Engineer: The target is a plasmid stabilization system protein from Cyanobacteriota, with this sequence: MSYSVEFTLDATAEIEALTPTIQERILRKVRWLLDNFEQVNHQALSANLSGLFKLRVGDYRVIYSFVITEKRIIIHKVGHRSSIYS

The starting binder is a nanobody: QVQLVESGGGLVQAGGSLRLSCAASGFTLSDYTVNWFRRAPGKEREFVAAIWGGSGFLFYTDSVQGRFTISRDHAKNTVSLQMNSLRPEDTAVYYCAAVRRRGGITTPYWGQGTRVTVSA

This is the structural model for those sequences.
Amino acid sequence: MSYSVEFTLDATAEIEALTPTIQERILRKVRWLLDNFEQVNHQALSANLSGLFKLRVGDYRVIYSFVITEKRIIIHKVGHRSSIYS
Amino acid sequence: QVQLVESGGGLVQAGGSLRLSCAASGFTLSDYTVNWFRRAPGKEREFVAAIWGGSGFLFYTDSVQGRFTISRDHAKNTVSLQMNSLRPEDTAVYYCAAVRRRGGITTPYWGQGTRVTVSA
């Protein structure tokens, strides 16, 4: 099943600011998320951030949400695990 | 002064091809991540494809994967979107955006758009 993706401007820029190696790792994992969306056990970010999920890529996290009826995934933020929840 | 300009839109029959160009003046486009978006009549703008500035990594939405190719030309300071096997559903105004983050500030530049019409 094909899911469309939306990167927010902030997420695009946050990925751009990372080293090329980290960029590639993150983007490949986002592609994996899209390709396997229906089989993934989506990990909720926290009860305080209802509707948001996290994807782990080494020490980095990708924060996303989705709209099932539109088959659309929204990438909201990308950052190091030590700073992204602040 | 800084400017992004899209070109290459037009009318084409289904199954045909078009090549869009996103040209920058006043800044070096290869320092930026470039996104292509499109907006079909009566619909919200949607992501189509991107090329990241640092890695050169390419990312496509599923509906265009295998049909569209994004590429960068440093000498011409452009990013292109080669669109093959066009379908009526690809009819939209196509926009490029150049995005970079420096000093905690996200700096987006947008083009004005170029119209693509794919007839059945």
């Amino acid at each position: 099943m094909s899911y469309s993706v939306e990167f927010t401007l902030d997420a695009t820029a946050e990925i751009e600011a990372l080293t090329p190696t980290i960029q590639e790792r993150i983007l490949r994992k986002v592609r994996w998320l899209l390709d396997n969306f229906e089989q993934v056990n989506h990990q909720a970010l926290s009860a305080n951030l209802s509707g948001l999920f996290k994807l782990r890529v080494g020490d980095y996290r990708v924060i996303y949400s989705f709209v099932i009826t539109e088959k659309r995934i929204i990438i909201h933020k990308v950052g190091h695990r030590s700073s992204i929840y602040s | 002064q800084v400017q992004l300009v899209e070109s290459g839109g037009g009318l084409v029959q289904a199954g045909g091809s078009l090549r869009l160009s996103c040209a920058a003046s006043g800044f070096t486009l290869s320092d930026y991540t470039v996104n292509w978006f499109r907006r079909a009549p009566g619909k919200e703008r949607e992501f189509v494809a991107a090329i990241w500035g640092g890695s050169g990594f390419l990312f496509y939405t599923d509906s265009v994967q295998g049909r569209f190719t994004i590429s960068r030309d440093h000498a011409k300071n452009t990013v292109s979107l080669q669109m093959n096997s066009l379908r009526p559903e690809d009819t939209a105004v196509y926009y490029c955006a150049a995005v970079r983050r420096r000093g905690g500030i996200t700096t987006p530049y947008w083009g004005q758009g170029t119209r693509v019409t794919v007839s059945a």

How does it sit on the target?

Analyst: Every structure and outcome here comes from computational prediction, with no binding measurements behind it. Numbering runs sequentially along each chain, without an antibody scheme. In the binder's CDR2, W52, F57 and F59 cover a largely helical surface that includes target I15, L27, V30 and L34. CDR3 lies over target L9, A13 and E16. From the framework, F47 rests against target strand residues V5 and F7, and D62 forms a salt bridge with target R31.

Engineer: Call the best design at any point the parent sequence. What does W52->Y do? The tryptophan touches target F7, T12, I15, E16 and L27, and hydrogen bonds to the T12 backbone.

Analyst: The variant is predicted to bind more tightly and becomes the parent sequence. Tyrosine keeps target I15 and L27 and reaches Q23, giving up the other contacts. A smaller ring with a polar tip may suit this partly hydrophobic, partly polar site better.

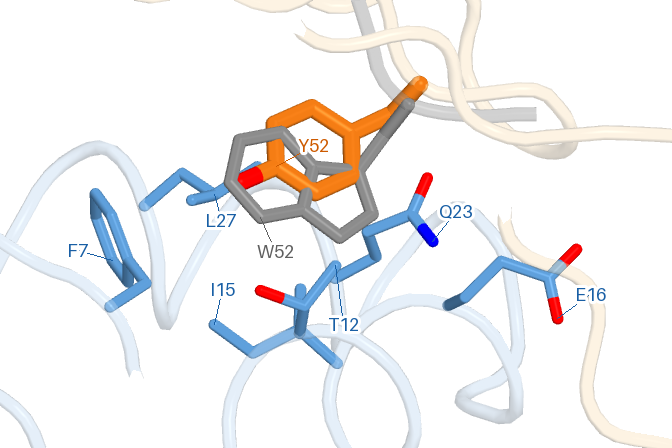
Binder W52->Y, with the old side chain gray, the new one orange, and target F7, T12, I15, E16, Q23 and L27 blue. Dashes in these pictures mark polar contacts in a single prediction; a bond that most other predictions lack is treated as absent in the text.

Engineer: And F59->L? That CDR2 ring lies against target F7, V30, R31 and L34.

Analyst: It is predicted to weaken binding. Leucine retains target F7 and R31 but loses V30 and L34. It is still hydrophobic, but probably too small to span the patch.

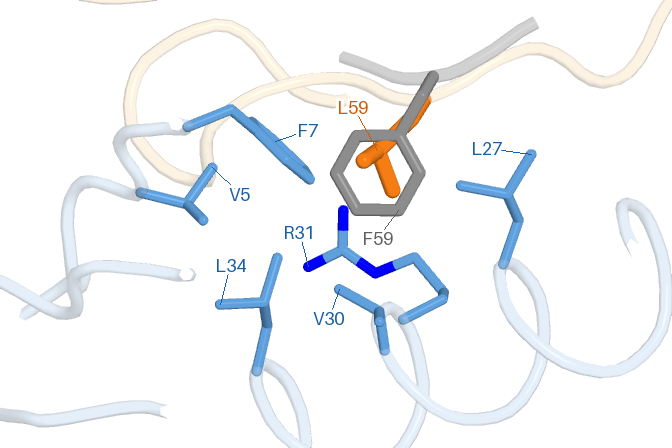
Binder F59->L beside target V5, F7, L27, V30, R31 and L34.

Engineer: What about Y52->F, where the tyrosine meets target I15, Q23 and L27?

Analyst: The calculation strongly disfavors it. Phenylalanine touches target T12, I15 and L27 but leaves Q23, and binder D62 loses its salt bridge to target R31. Only the hydroxyl is removed, so it may help position the ring, although no specific hydrogen bond accounts for that.

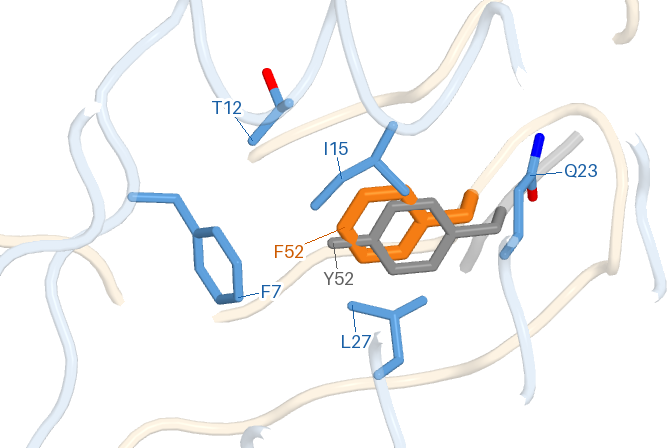
Binder Y52->F among target F7, T12, I15, Q23 and L27.

Engineer: Next door in CDR2, G53 has no steady contact with the target. How does G53->S fare?

Analyst: It is predicted to strengthen binding and is carried forward. Serine hydrogen bonds to target E16, plausibly giving the carboxylate a partner while adding little bulk.

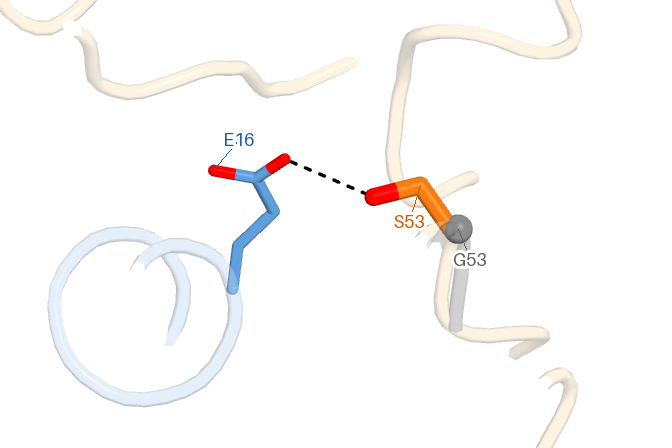
Binder G53->S with target E16.

Engineer: In CDR3, P108 rests on target L9. What happens with P108->V?

Analyst: Predicted binding is about the same, so the parent sequence keeps proline. Valine makes no steady contact, and binder T106 also leaves target L9. Those contacts seem to contribute little here.

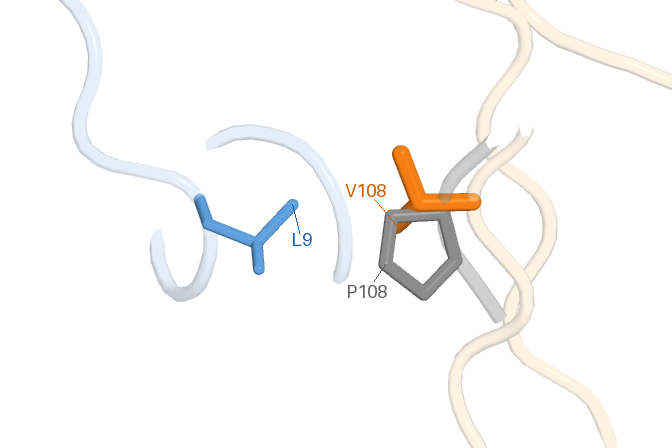
Binder P108->V with target L9.

Engineer: And R101->V? This CDR3 arginine touches target A13 and A17, and its backbone hydrogen bonds to E16.

Analyst: The prediction is essentially unchanged, and arginine stays. Valine lies against target A13, E16 and A17. The backbone hydrogen bond disappears, but binder T33 gains one to target E16, which may compensate.

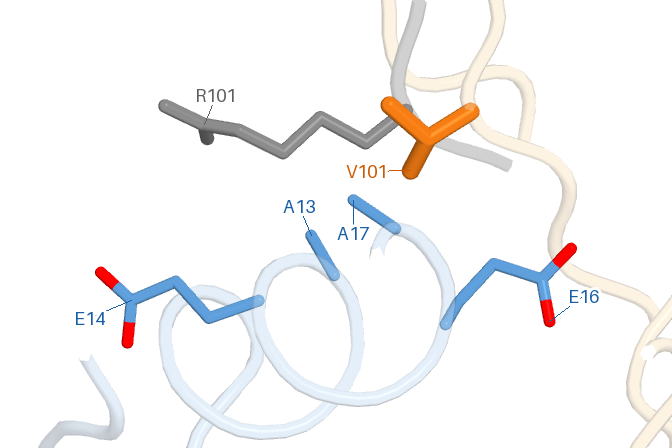
Binder R101->V near target A13, E14, E16 and A17.

Engineer: Also in CDR3, T106 touches target L9 and A13. What does T106->Y give?

Analyst: This variant is predicted to bind more weakly. Tyrosine keeps those contacts and adds hydrogen bonds to target D10. However, binder V99 loses target L9, and binder R102 loses its salt bridge to target E16. Accommodating the ring may cost the loop more than the new bonds repay.

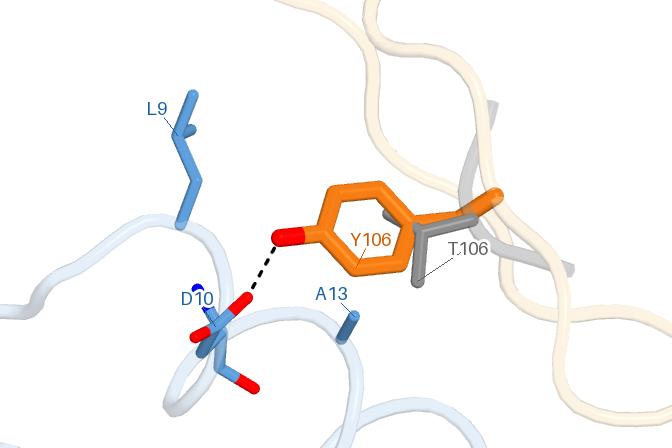
Binder T106->Y with target L9, D10 and A13.

Engineer: Consider T33->V/L58->P/P108->V. T33 in CDR1 touches target E16, L58 in CDR2 has no steady contact, and P108 touches target L9.

Analyst: The combination is favored by the calculation and becomes the parent sequence. The valines keep their predecessors' partners, and P58 likewise has none. Elsewhere, binder Y52 gains target E16, and binder R101 trades its contacts with target E16 and A17 for salt bridges to D10 and E14. The loops may settle differently, but no single substitution can take the credit, and P108->V alone makes little difference.

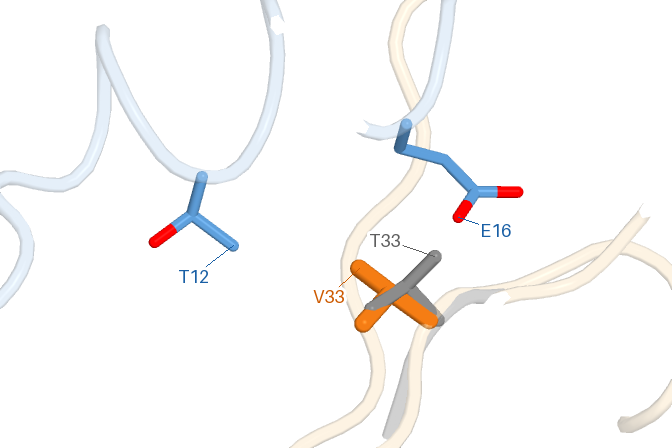
Binder T33->V with target T12 and E16.

Engineer: From that parent sequence, what about S53->T? The serine hydrogen bonds to target E16.

Analyst: Binding is predicted to weaken. Threonine preserves the bond, and binder V33 gains target T12, so the contacts don't explain the result. The extra methyl group may fit the loop poorly.

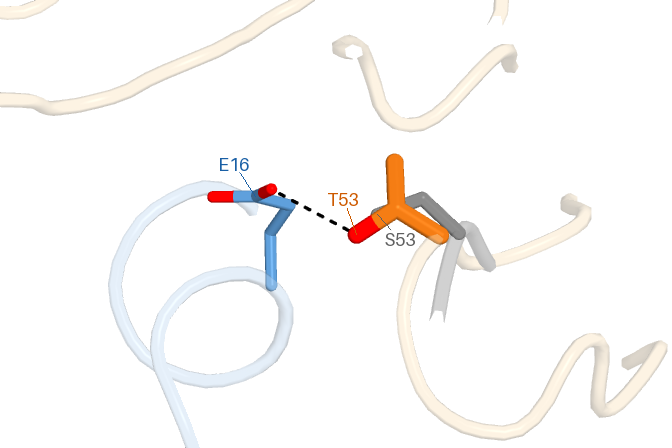
Binder S53->T with target E16.

Engineer: And V108->M, at the CDR3 contact with target L9?

Analyst: The calculation finds no real difference, so valine remains. Methionine also rests on target L9, suggesting that this position accepts several nonpolar shapes.

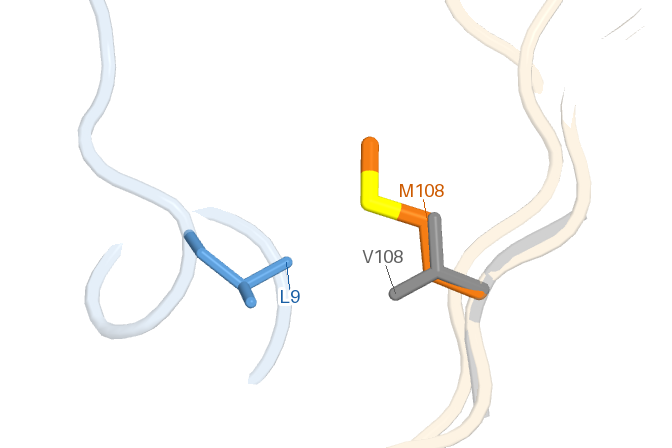
Binder V108->M beside target L9.

Engineer: F57 in CDR2 lies across target E24, L27 and R28. What does F57->D do?

Analyst: The variant is predicted to bind far more weakly. Aspartate loses the ring's contacts and puts a negative charge near target E24. Lost packing and repulsion probably both contribute. Although target E24 and R28 are charged, their side chains have hydrocarbon stretches that a ring can lean on.

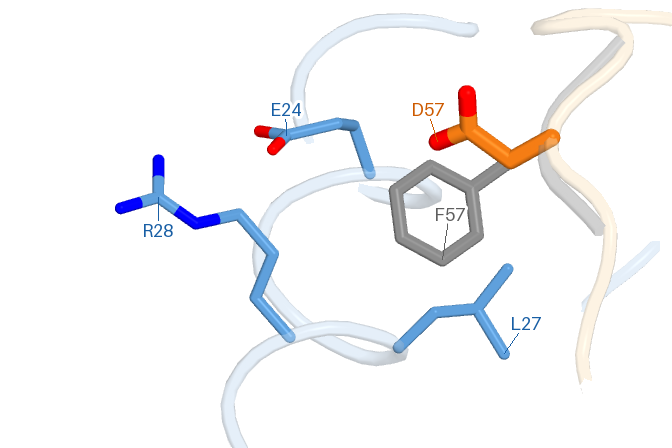
Binder F57->D with target E24, L27 and R28.

Engineer: How about F59->S? In this parent sequence, the ring covers target F7, L27, V30, R31 and L34.

Analyst: It is heavily disfavored by the calculation. Serine only grazes target F7 and L27. Together with the leucine result, this suggests that the patch needs both size and hydrophobicity.

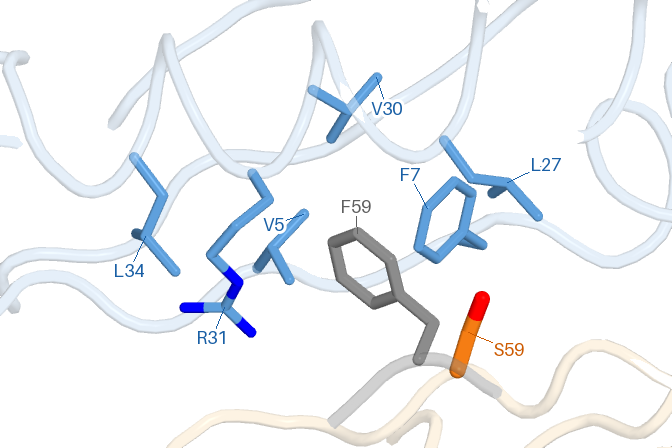
Binder F59->S among target V5, F7, L27, V30, R31 and L34.

Engineer: What about S53->Y, replacing the serine that hydrogen bonds to target E16?

Analyst: That is predicted to weaken binding. Tyrosine finds no steady partner on the target, and binder R101 loses its salt bridge to target E14. The hydroxyl probably sits too far from the backbone to stand in for serine's.

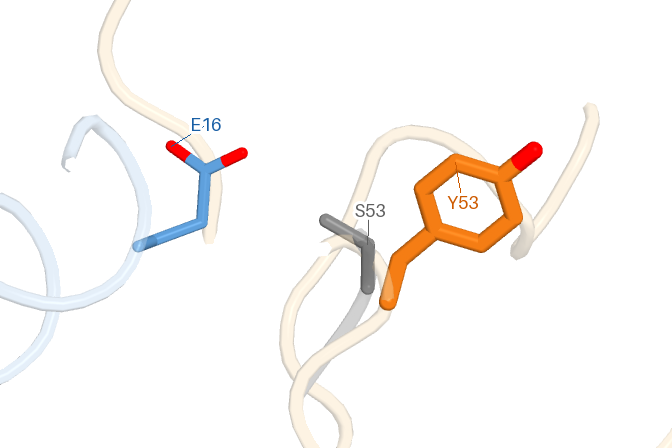
Binder S53->Y with target E16.

Engineer: Take V33->T/Y52->F/F57->T. V33 touches target E16, Y52 meets target I15, E16, Q23 and L27, and F57 covers target E24, L27 and R28.

Analyst: This variant is predicted to bind much more weakly. T33 touches target T12 and E16, F52 exchanges target E16 and Q23 for T12, and T57 keeps only target L27. Y52->F is strongly disfavored alone in an earlier parent sequence, and losing the ring at 57 may add to the cost, but their shares can't be separated.

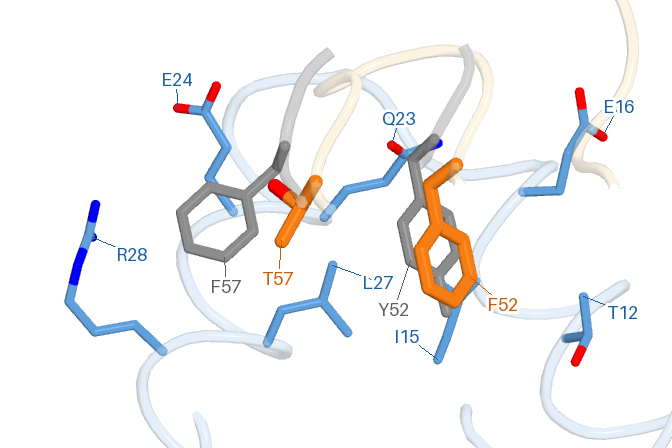
Binder Y52->F/F57->T with target T12, I15, E16, Q23, E24, L27 and R28.

Engineer: In CDR3, V99 sits against target L9, T12 and A13. How does V99->A fare?

Analyst: It is predicted to weaken binding greatly. Alanine merely brushes that surface, and farther away, binder Y52 loses target Q23 and binder D62 loses target Y3. Valine's bulk may help set how the whole nanobody sits.

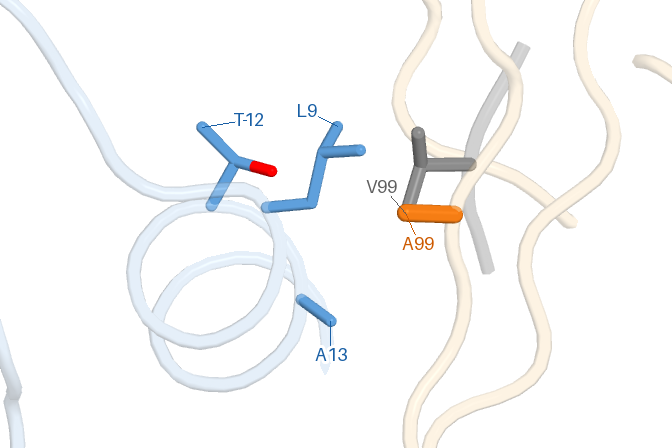
Binder V99->A beside target L9, T12 and A13.

Engineer: And Y52->S, at the contact with target I15, E16, Q23 and L27?

Analyst: The calculation disfavors it by a wide margin. Serine retains only target Q23, and binder S53 loses its hydrogen bond to target E16. A hydroxyl without the ring apparently cannot fill this site.

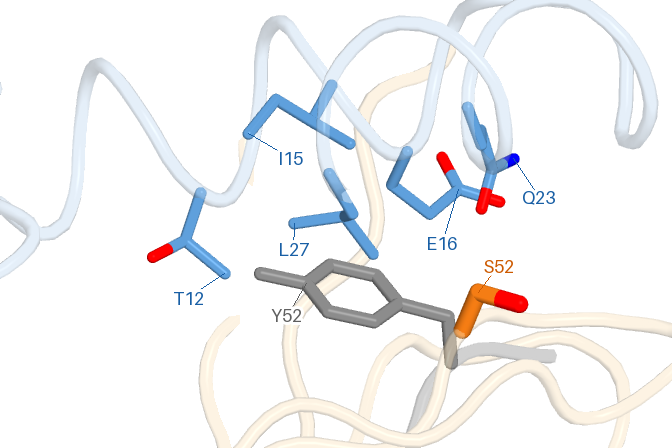
Binder Y52->S with target T12, I15, E16, Q23 and L27.

Engineer: What about V33->Q/Y52->L/F59->H? V33 touches target E16, Y52 spans target I15, E16, Q23 and L27, and F59 covers the patch around target F7 and V30.

Analyst: It is predicted to bind far more weakly. The nanobody cannot be placed reliably, so its new contacts are unknown. Changing both aromatic positions plausibly undermines the interface, though no substitution is isolated here.

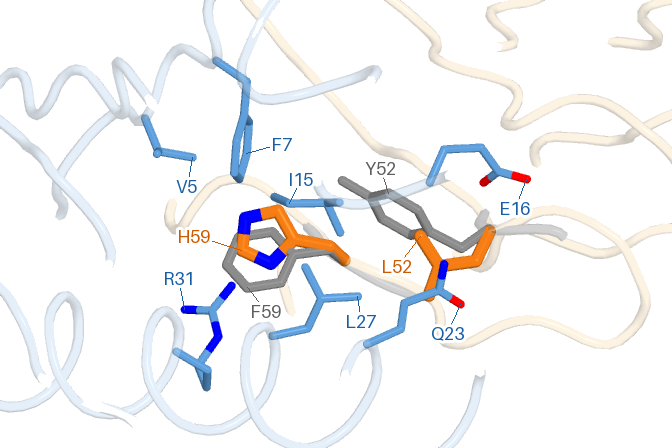
Binder F59->H/Y52->L laid onto the earlier design's pose, with target V5, F7, I15, E16, Q23, L27 and R31.

Engineer: And Y52->F alone in the current parent sequence, where tyrosine touches target E16 as well as I15, Q23 and L27?

Analyst: Again it is strongly disfavored by the calculation. Phenylalanine keeps target I15, E16 and L27 but swaps Q23 for T12, while binder D62 loses target Y3. The same result in both backgrounds supports a role for the hydroxyl.

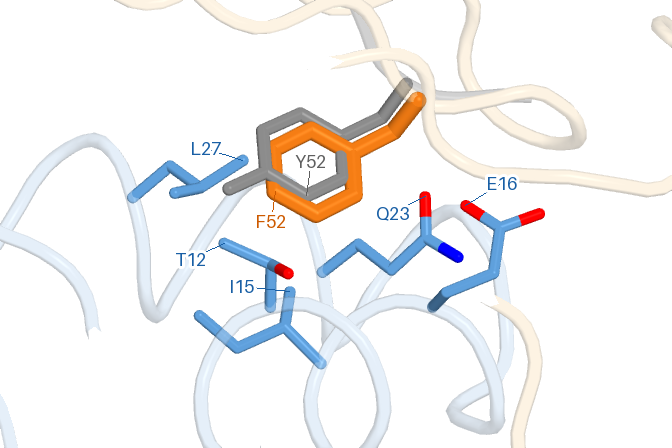
Binder Y52->F among target T12, I15, E16, Q23 and L27.

Engineer: Which design comes out best overall?

Analyst: The one carrying T33->V/W52->Y/G53->S/L58->P/P108->V. It is predicted to bind much more tightly than the starting design, and its interface is modelled with confidence. Its sequence is: QVQLVESGGGLVQAGGSLRLSCAASGFTLSDYVVNWFRRAPGKEREFVAAIYSGSGFPFYTDSVQGRFTISRDHAKNTVSLQMNSLRPEDTAVYYCAAVRRRGGITTVYWGQGTRVTVSA

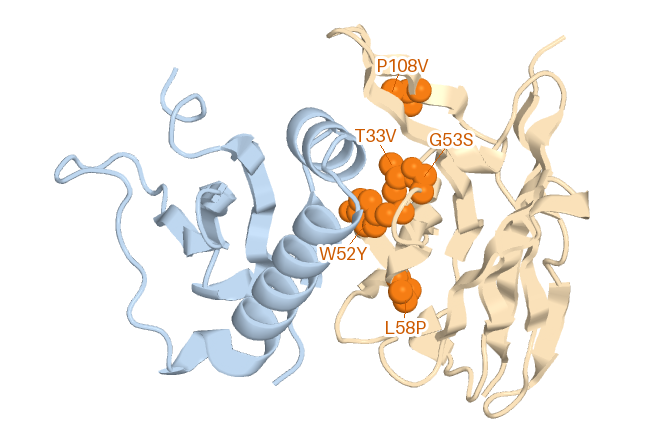
The whole final complex, with the target pale blue, the binder pale orange, and side chains that differ from the start as orange spheres.

Engineer: So what does this target want from a binder?

Analyst: The predictions favor an aromatic CDR2 surface gathered around target L27. Binder position 52 does best with tyrosine, whose ring and hydroxyl both seem to matter near target I15 and Q23. Phenylalanine is favored at 57, across target E24 and R28, and at 59, over target F7, V30 and L34. Beside these rings, serine at 53 supplies a small hydrogen bond donor for target E16, and valine at 99 fills the space against target L9, T12 and A13.

Binder positions 101 and 108 look more tolerant, while V33 and P58 are supported only as part of a combination. The predictions argue against shrinking F57, F59 or V99, removing the ring or hydroxyl of Y52, placing a negative charge at 57 beside target E24, enlarging S53, or putting tyrosine at 106.